Redesigning a nanobody against a four helix bundle protein

The target is a four helix bundle protein from Flavobacteriaceae: MPQIQRSAISIPANIAEGCAKYSQKDFVRFLQISLGSAYELESHIILCEDLNFISSDSAEPIIKNIQKLQQGIASLIKYNRTNH

The starting nanobody, numbered sequentially along its chain, is: QVQLQESGGGLVQAGGSLRLSCAASGRYFSSYDAGWFRQAPGKEREFVAAIDRIGISTNYADSVKGRFTISRDNAKNTVYLQMNSLKPEDTAVYYCAAFLWIGGEPYLSYWGQGTQVTVSS

Modelled complex:
Amino acid sequence: MPQIQRSAISIPANIAEGCAKYSQKDFVRFLQISLGSAYELESHIILCEDLNFISSDSAEPIIKNIQKLQQGIASLIKYNRTNH
Amino acid sequence: QVQLQESGGGLVQAGGSLRLSCAASGRYFSSYDAGWFRQAPGKEREFVAAIDRIGISTNYADSVKGRFTISRDNAKNTVYLQMNSLKPEDTAVYYCAAFLWIGGEPYLSYWGQGTQVTVSS
């Protein structure tokens, strides 16, 4: 439990450090890491359904929400890859 | 869980173009990264192109870069390979593949039956 609490406290500090390093390439890299985490979460939900740990009725809305998050992150990556 | 079917192969003159399609059926195809591979007679299957599940990241083998373009339409559960400036060495059976990754390793992979592309000089 203490290690989980310390990890939760350190996440805002890491976000603040990322924001302080403003280059568009650094921001895109942060977004790509975030997209990869969302892909990994989606893969785990599909695995849980495949192994019958959760029902398809439970899995589908979770996957849809993760996909909306992925699409949002992808749109930000596309926007920030332009010269403007 | 996913079934893949390639189409669009055929015979074409060197310098010509073909567009391959990979139609998917089954659940969650939009959650899989996808790619194209090819195998010439007597050779091992080789990587051609890959695209991530939402279509923003692509990767190509050096031998096809600048000539081939991978794309996908998740609303149609379809992946495409646009092949331009074809050369005789592009002659192969082309396979569509879909991958579900966990921890950087493929947890599940599905493959199509392949479509023949023949480029004559």

All the structures and outcomes here are model predictions, and none comes from an experiment.

In the nanobody's CDR1 loop, Ser30 hydrogen bonds to the target's Gln67. How does S30T stack up against the starting design on predicted binding? It falls behind, and the model cannot place it confidently on the target. Threonine keeps the hydroxyl, so its branched shape may be the trouble, but there are no reliable contacts to check.

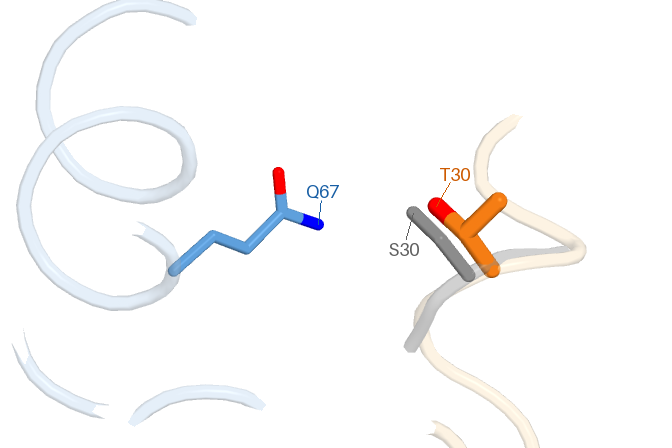
The S30T change beside the target's Gln67, with the old side chain in gray, the new one in orange and target residues in blue. Each close-up shows one of several predicted models, with close polar atoms joined by dashes; the description keeps to bonds found in a majority of the models.

Leu100, in CDR3, rests against the target's Ser43 and Ile46. Should L100I count as a predicted downgrade? No, it is essentially a lateral move. Isoleucine keeps Ser43 and lets go of Ile46, suggesting some latitude in hydrophobic shape here. Leucine stays.

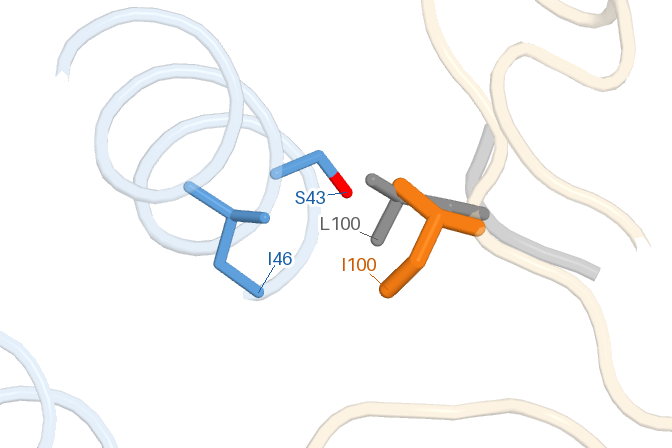
L100I with the target's Ser43 and Ile46.

Asp52, in CDR2, lies against the target's Tyr39 and hydrogen bonds to it. If D52F were the only difference, would predicted binding stay the same? No, it would decrease, and no dependable pose emerges. A bulky, nonpolar ring probably cannot do the job of a small carboxylate.

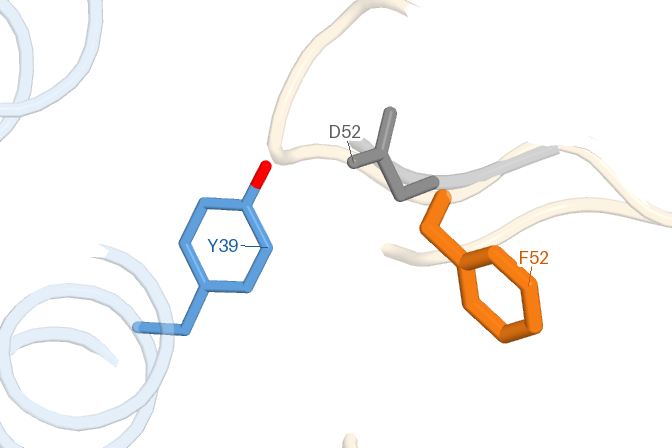
D52F laid onto the earlier design's pose, beside the target's Tyr39.

Back in CDR1, Tyr28 touches the target's Ile46, Glu49 and Ile63, with a hydrogen bond to Glu49. What happens to predicted binding if we go with Y28R? It improves. Arginine still lies against the isoleucines and forms salt bridges with Glu49 and Glu60. A long stem with a positive tip seems well suited to a hydrophobic patch bordered by acids. Y28R joins the best design so far.

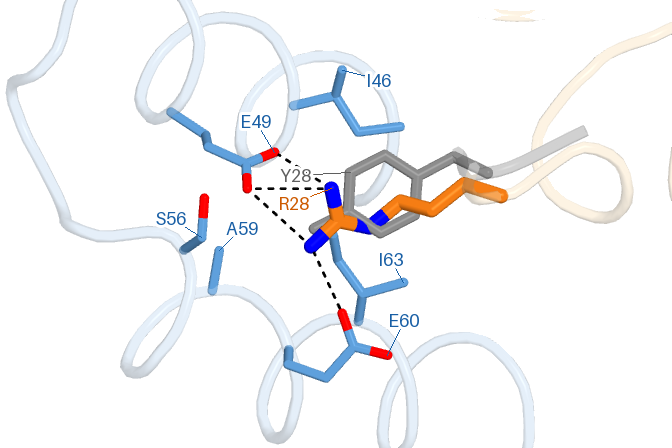
Y28R among the target's Ile46, Glu49, Glu60 and Ile63.

Gly103, in CDR3, hydrogen bonds through its backbone to the target's Glu40. How does G103R compare with the best design so far? The prediction puts them roughly level. The backbone bond survives and no salt bridge appears, so the added charge apparently goes unused. Glycine is kept.

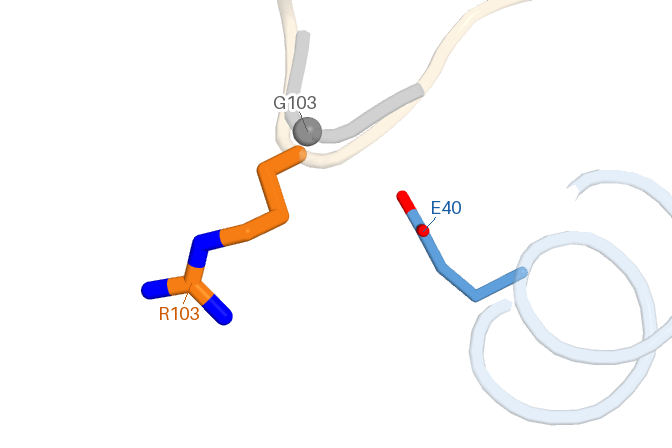
G103R beside the target's Glu40.

The next candidate, D52V, returns to the aspartate that hydrogen bonds to the target's Tyr39. Is this a downgrade in the model's view? Yes, a large one. Valine still touches the tyrosine but cannot form that bond. Since it is far smaller than phenylalanine, the position seems to need aspartate's chemistry as well as its compactness.

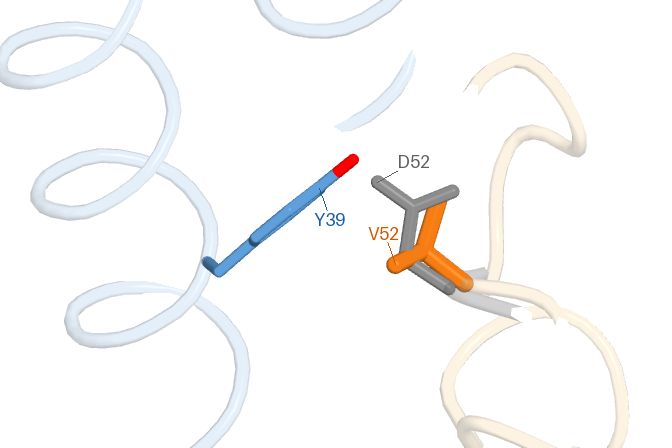
D52V against the target's Tyr39.

Now D52V is paired with L100T, replacing both the aspartate at the target's Tyr39 and the leucine on its Ser43 and Ile46. Would predicted binding hold steady? No, it would drop sharply, and the pose becomes uncertain. D52V already does badly alone, so we learn little about threonine at 100.

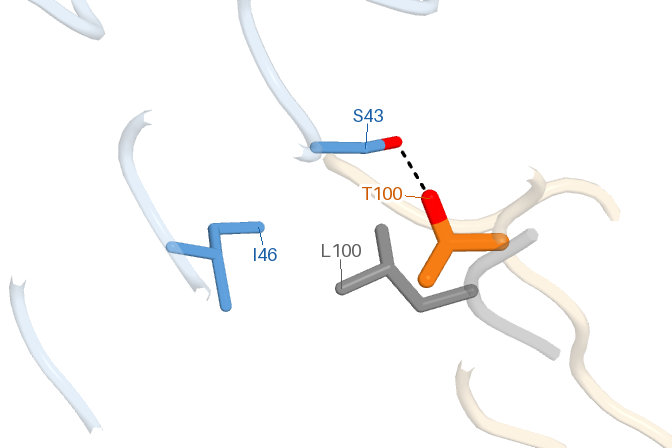
The L100T half of the pair, with the target's Ser43 and Ile46.

Leu108, in CDR3, has no consistent contact with the target. What does L108R do to predicted binding? It strengthens it. Arginine reaches the target's Asp50 and forms a salt bridge. Elsewhere, the nanobody's Arg28 leaves the target's Ile46, its Ser31 stops packing against Glu42, and its Arg53 loses a hydrogen bond to Ser43. The new charge pair evidently outweighs those losses, and L108R is carried forward.

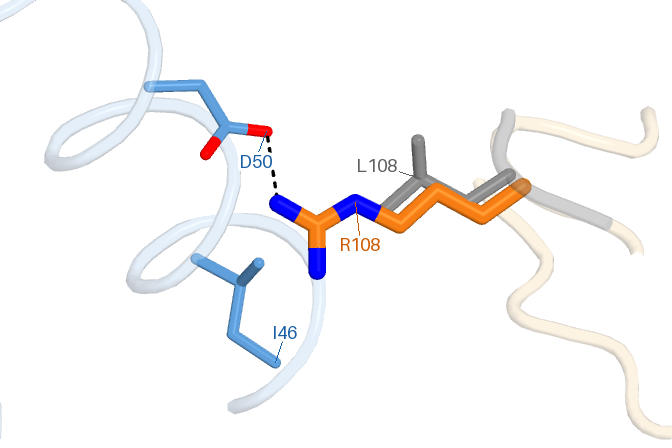
L108R with the target's Ile46 and Asp50.

Nearby in CDR3, Gly104 only grazes the target's Glu40. Where does G104K stand on predicted binding? About level with the best design so far. Lysine finds no lasting partner, and the nanobody's Ile102 slips off the target's Ser43. A positive charge seems to help only where it can meet an acid, so glycine stays.

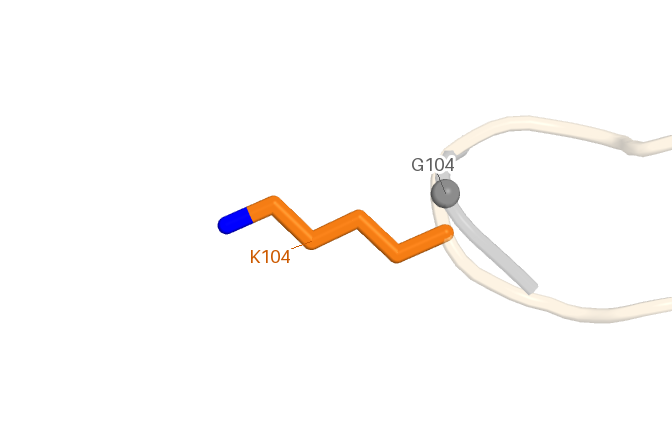
G104K, with no target residue close enough to be drawn.

Ser31, in CDR1, hydrogen bonds to the target's Glu42 and Gln67, while Arg108 pairs with its Asp50. Is combining S31P with the reversal R108L a predicted step down? Yes, a steep one, with no trustworthy pose. The reversal removes a useful salt bridge, and proline lacks serine's hydroxyl and constrains the loop. Both may contribute, but proline's share is not isolated.

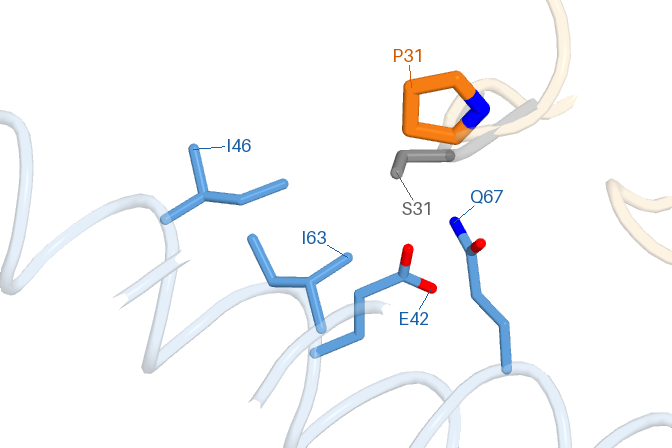
S31P laid onto the earlier design's pose, near the target's Glu42, Ile46, Ile63 and Gln67.

Another candidate combines S31H with G103P, changing the serine bonded to the target's Glu42 and Gln67 and the glycine bonded to its Glu40. Would computed binding remain the same? No, it would fall a long way. Histidine keeps serine's hydrogen bonds and adds packing, including on Ile46 and Ile63. Proline touches Glu40 but has no backbone NH to donate. The nanobody's Ser30 and Tyr107 also lose their hydrogen bonds to the target's Gln67 and Asp50, though its Arg28 and Arg53 regain earlier contacts. The missing backbone bond is a plausible cause, but so is crowding by histidine.

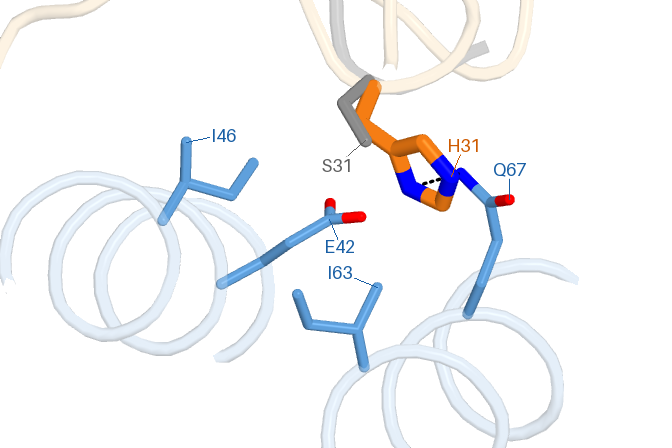
S31H among the target's Glu42, Ile46, Ile63 and Gln67.

Tyr107, in CDR3, lies on the target's Leu47 and Asp50 and hydrogen bonds to the latter. What happens to predicted binding with Y107S plus S31R, which again replaces the serine at Glu42 and Gln67? It gets much weaker. Ser107 hardly reaches Leu47, and the nanobody shifts on the target. Arg31 forms salt bridges with the target's Glu49 and Glu60, while Arg28 loses its own and Arg27 trades Glu60 for Asp50. The new arginine seems to compete for acids already in use, though losing the tyrosine could matter just as much.

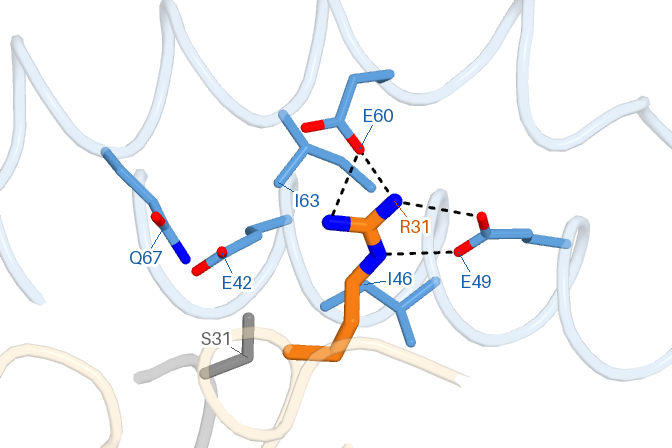
S31R with the target's Glu42, Ile46, Glu49, Glu60, Ile63 and Gln67.

Ile54, in CDR2, sits against the target's Tyr39, Gln70, Gln71 and Ala74, and Ser30 still bonds to its Gln67. How does a candidate with both I54Q and S30Y stack up? It is predicted to come out ahead. Gln54 packs against Tyr39 and Gln70, bonds through its backbone to Tyr39, and adds hydrogen bonds to Gln67 and Gln70. Tyr30 leans on Gln67, which loses its hydrogen bonds to nanobody positions 30 and 31. An amide plausibly suits this glutamine-rich surface, but neither change is tested alone. Both enter the best design so far.

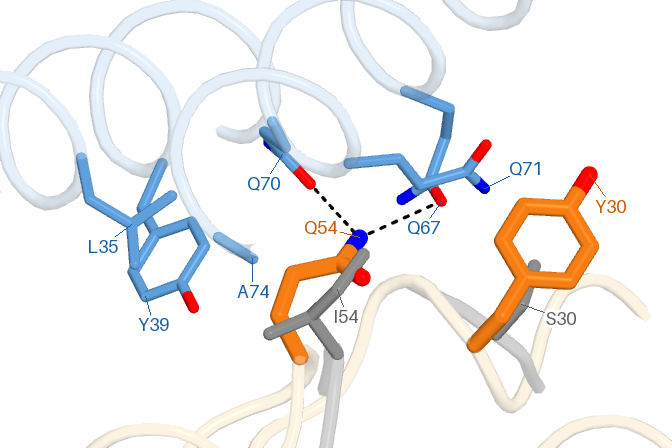
I54Q and S30Y, with the target's Tyr39, Gln67, Gln70, Gln71 and Ala74.

Ser31 now hydrogen bonds only to the target's Glu42. Should S31D be considered a predicted downgrade? Yes, a severe one. Aspartate touches Glu42 and Ile46 and bonds to Gln67, but it puts a negative charge right beside Glu42. That repulsion probably overwhelms the added contacts.

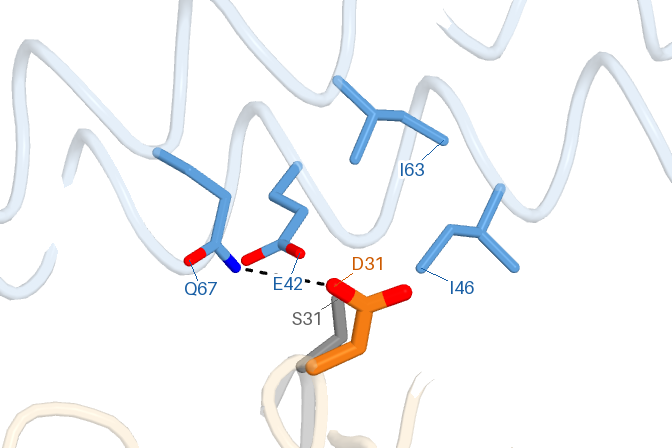
S31D near the target's Glu42, Ile46, Ile63 and Gln67.

Ile56, in CDR2, nestles against the target's Leu35, Ala74, Ile77 and Lys78, and its backbone hydrogen bonds to Arg81. With I56F as the only difference, would modelled binding be unchanged? No, it would decrease. Phenylalanine touches the same side chains, but the bond to Arg81 is gone, as is the backbone bond from the nanobody's Gln54 to the target's Tyr39. The larger ring may nudge the loop out of position.

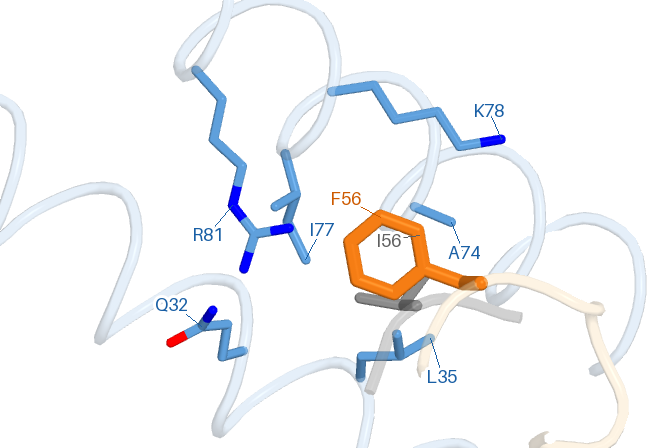
I56F among the target's Leu35, Ala74, Ile77, Lys78 and Arg81.

Arg53, also in CDR2, lies on the target's Tyr39, bonds to its backbone and forms a salt bridge with Glu42. Its neighbour Gln54 bonds to Tyr39, Gln67 and Gln70. What if we go with R53S and Q54S together? Predicted binding weakens greatly, and the model settles on no convincing pose. Serines are probably too short to maintain this network, though we cannot tell which loss costs more.

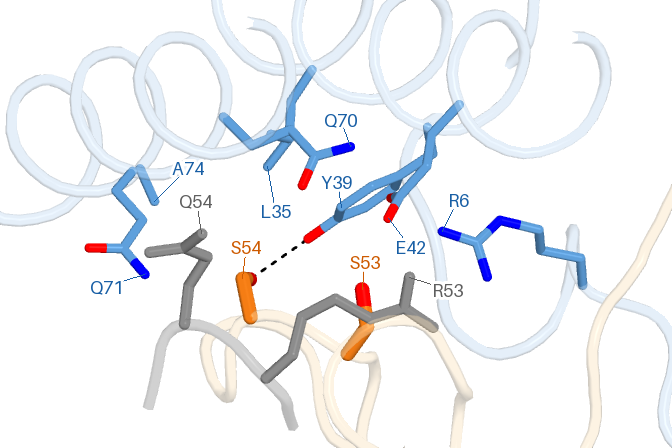
R53S and Q54S, with the target's Tyr39, Glu42 and Gln70.

D52N swaps the aspartate that touches and bonds to the target's Tyr39 for its neutral counterpart. How does it fare against the best design so far? The prediction puts it far behind. Asparagine keeps the hydrogen bond but loses the packing. The nanobody's Gln54 loses its backbone bond to Tyr39, and its Ile56 leaves Leu35 and Lys78, although its Tyr30 gains bonds to the target's Glu60 and Lys64. Together with the valine and phenylalanine results, this suggests that the carboxylate itself matters, perhaps by holding CDR2 in shape.

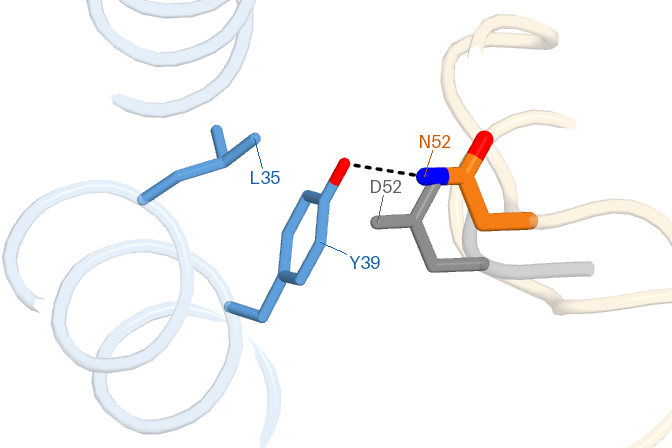
D52N with the target's Leu35 and Tyr39.

The best design overall carries Y28R, S30Y, I54Q and L108R. It has a confidently modelled interface and is predicted to bind far better than the starting nanobody. Its sequence is: QVQLQESGGGLVQAGGSLRLSCAASGRRFYSYDAGWFRQAPGKEREFVAAIDRQGISTNYADSVKGRFTISRDNAKNTVYLQMNSLKPEDTAVYYCAAFLWIGGEPYRSYWGQGTQVTVSS

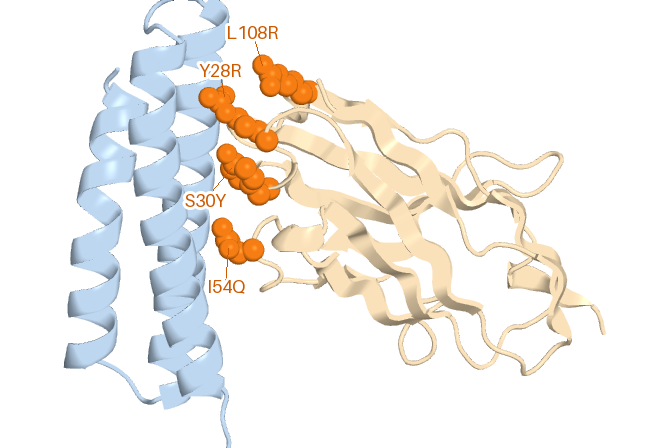
The whole final complex, with the target in pale blue, the nanobody in pale orange and the side chains that differ from the start as orange spheres.

The predictions favor a binder that meets the acids on this target's helices with well-placed arginines: Arg27 and Arg28 for Glu49 and Glu60, Arg53 for Glu42, and Arg108 for Asp50. Around the target's Tyr39, Gln67 and Gln70, they favor aspartate specifically at nanobody position 52, along with Gln54 and Tyr30 as a pair. Position 31 does best as a small, neutral serine facing the target's Glu42.

Packing completes the modelled interface. The nanobody's Ile56 fits the patch around the target's Leu35 and Ile77, leucine or isoleucine at 100 covers Ser43, and its Ile102 and Tyr107 lie on Leu47. The CDR3 backbone at 101 and 103 bonds to the target's Ser43 and Glu40.

The predictions argue against replacing the nanobody's Asp52, putting an acid at 31, or using threonine at 30 or phenylalanine at 56. Larger residues at 31, proline at 31 or 103, and serine at 53, 54 or 107 are also suspect, though they appear only in combinations. Positive charge at 103 or 104, where it finds no partner, brings no predicted gain.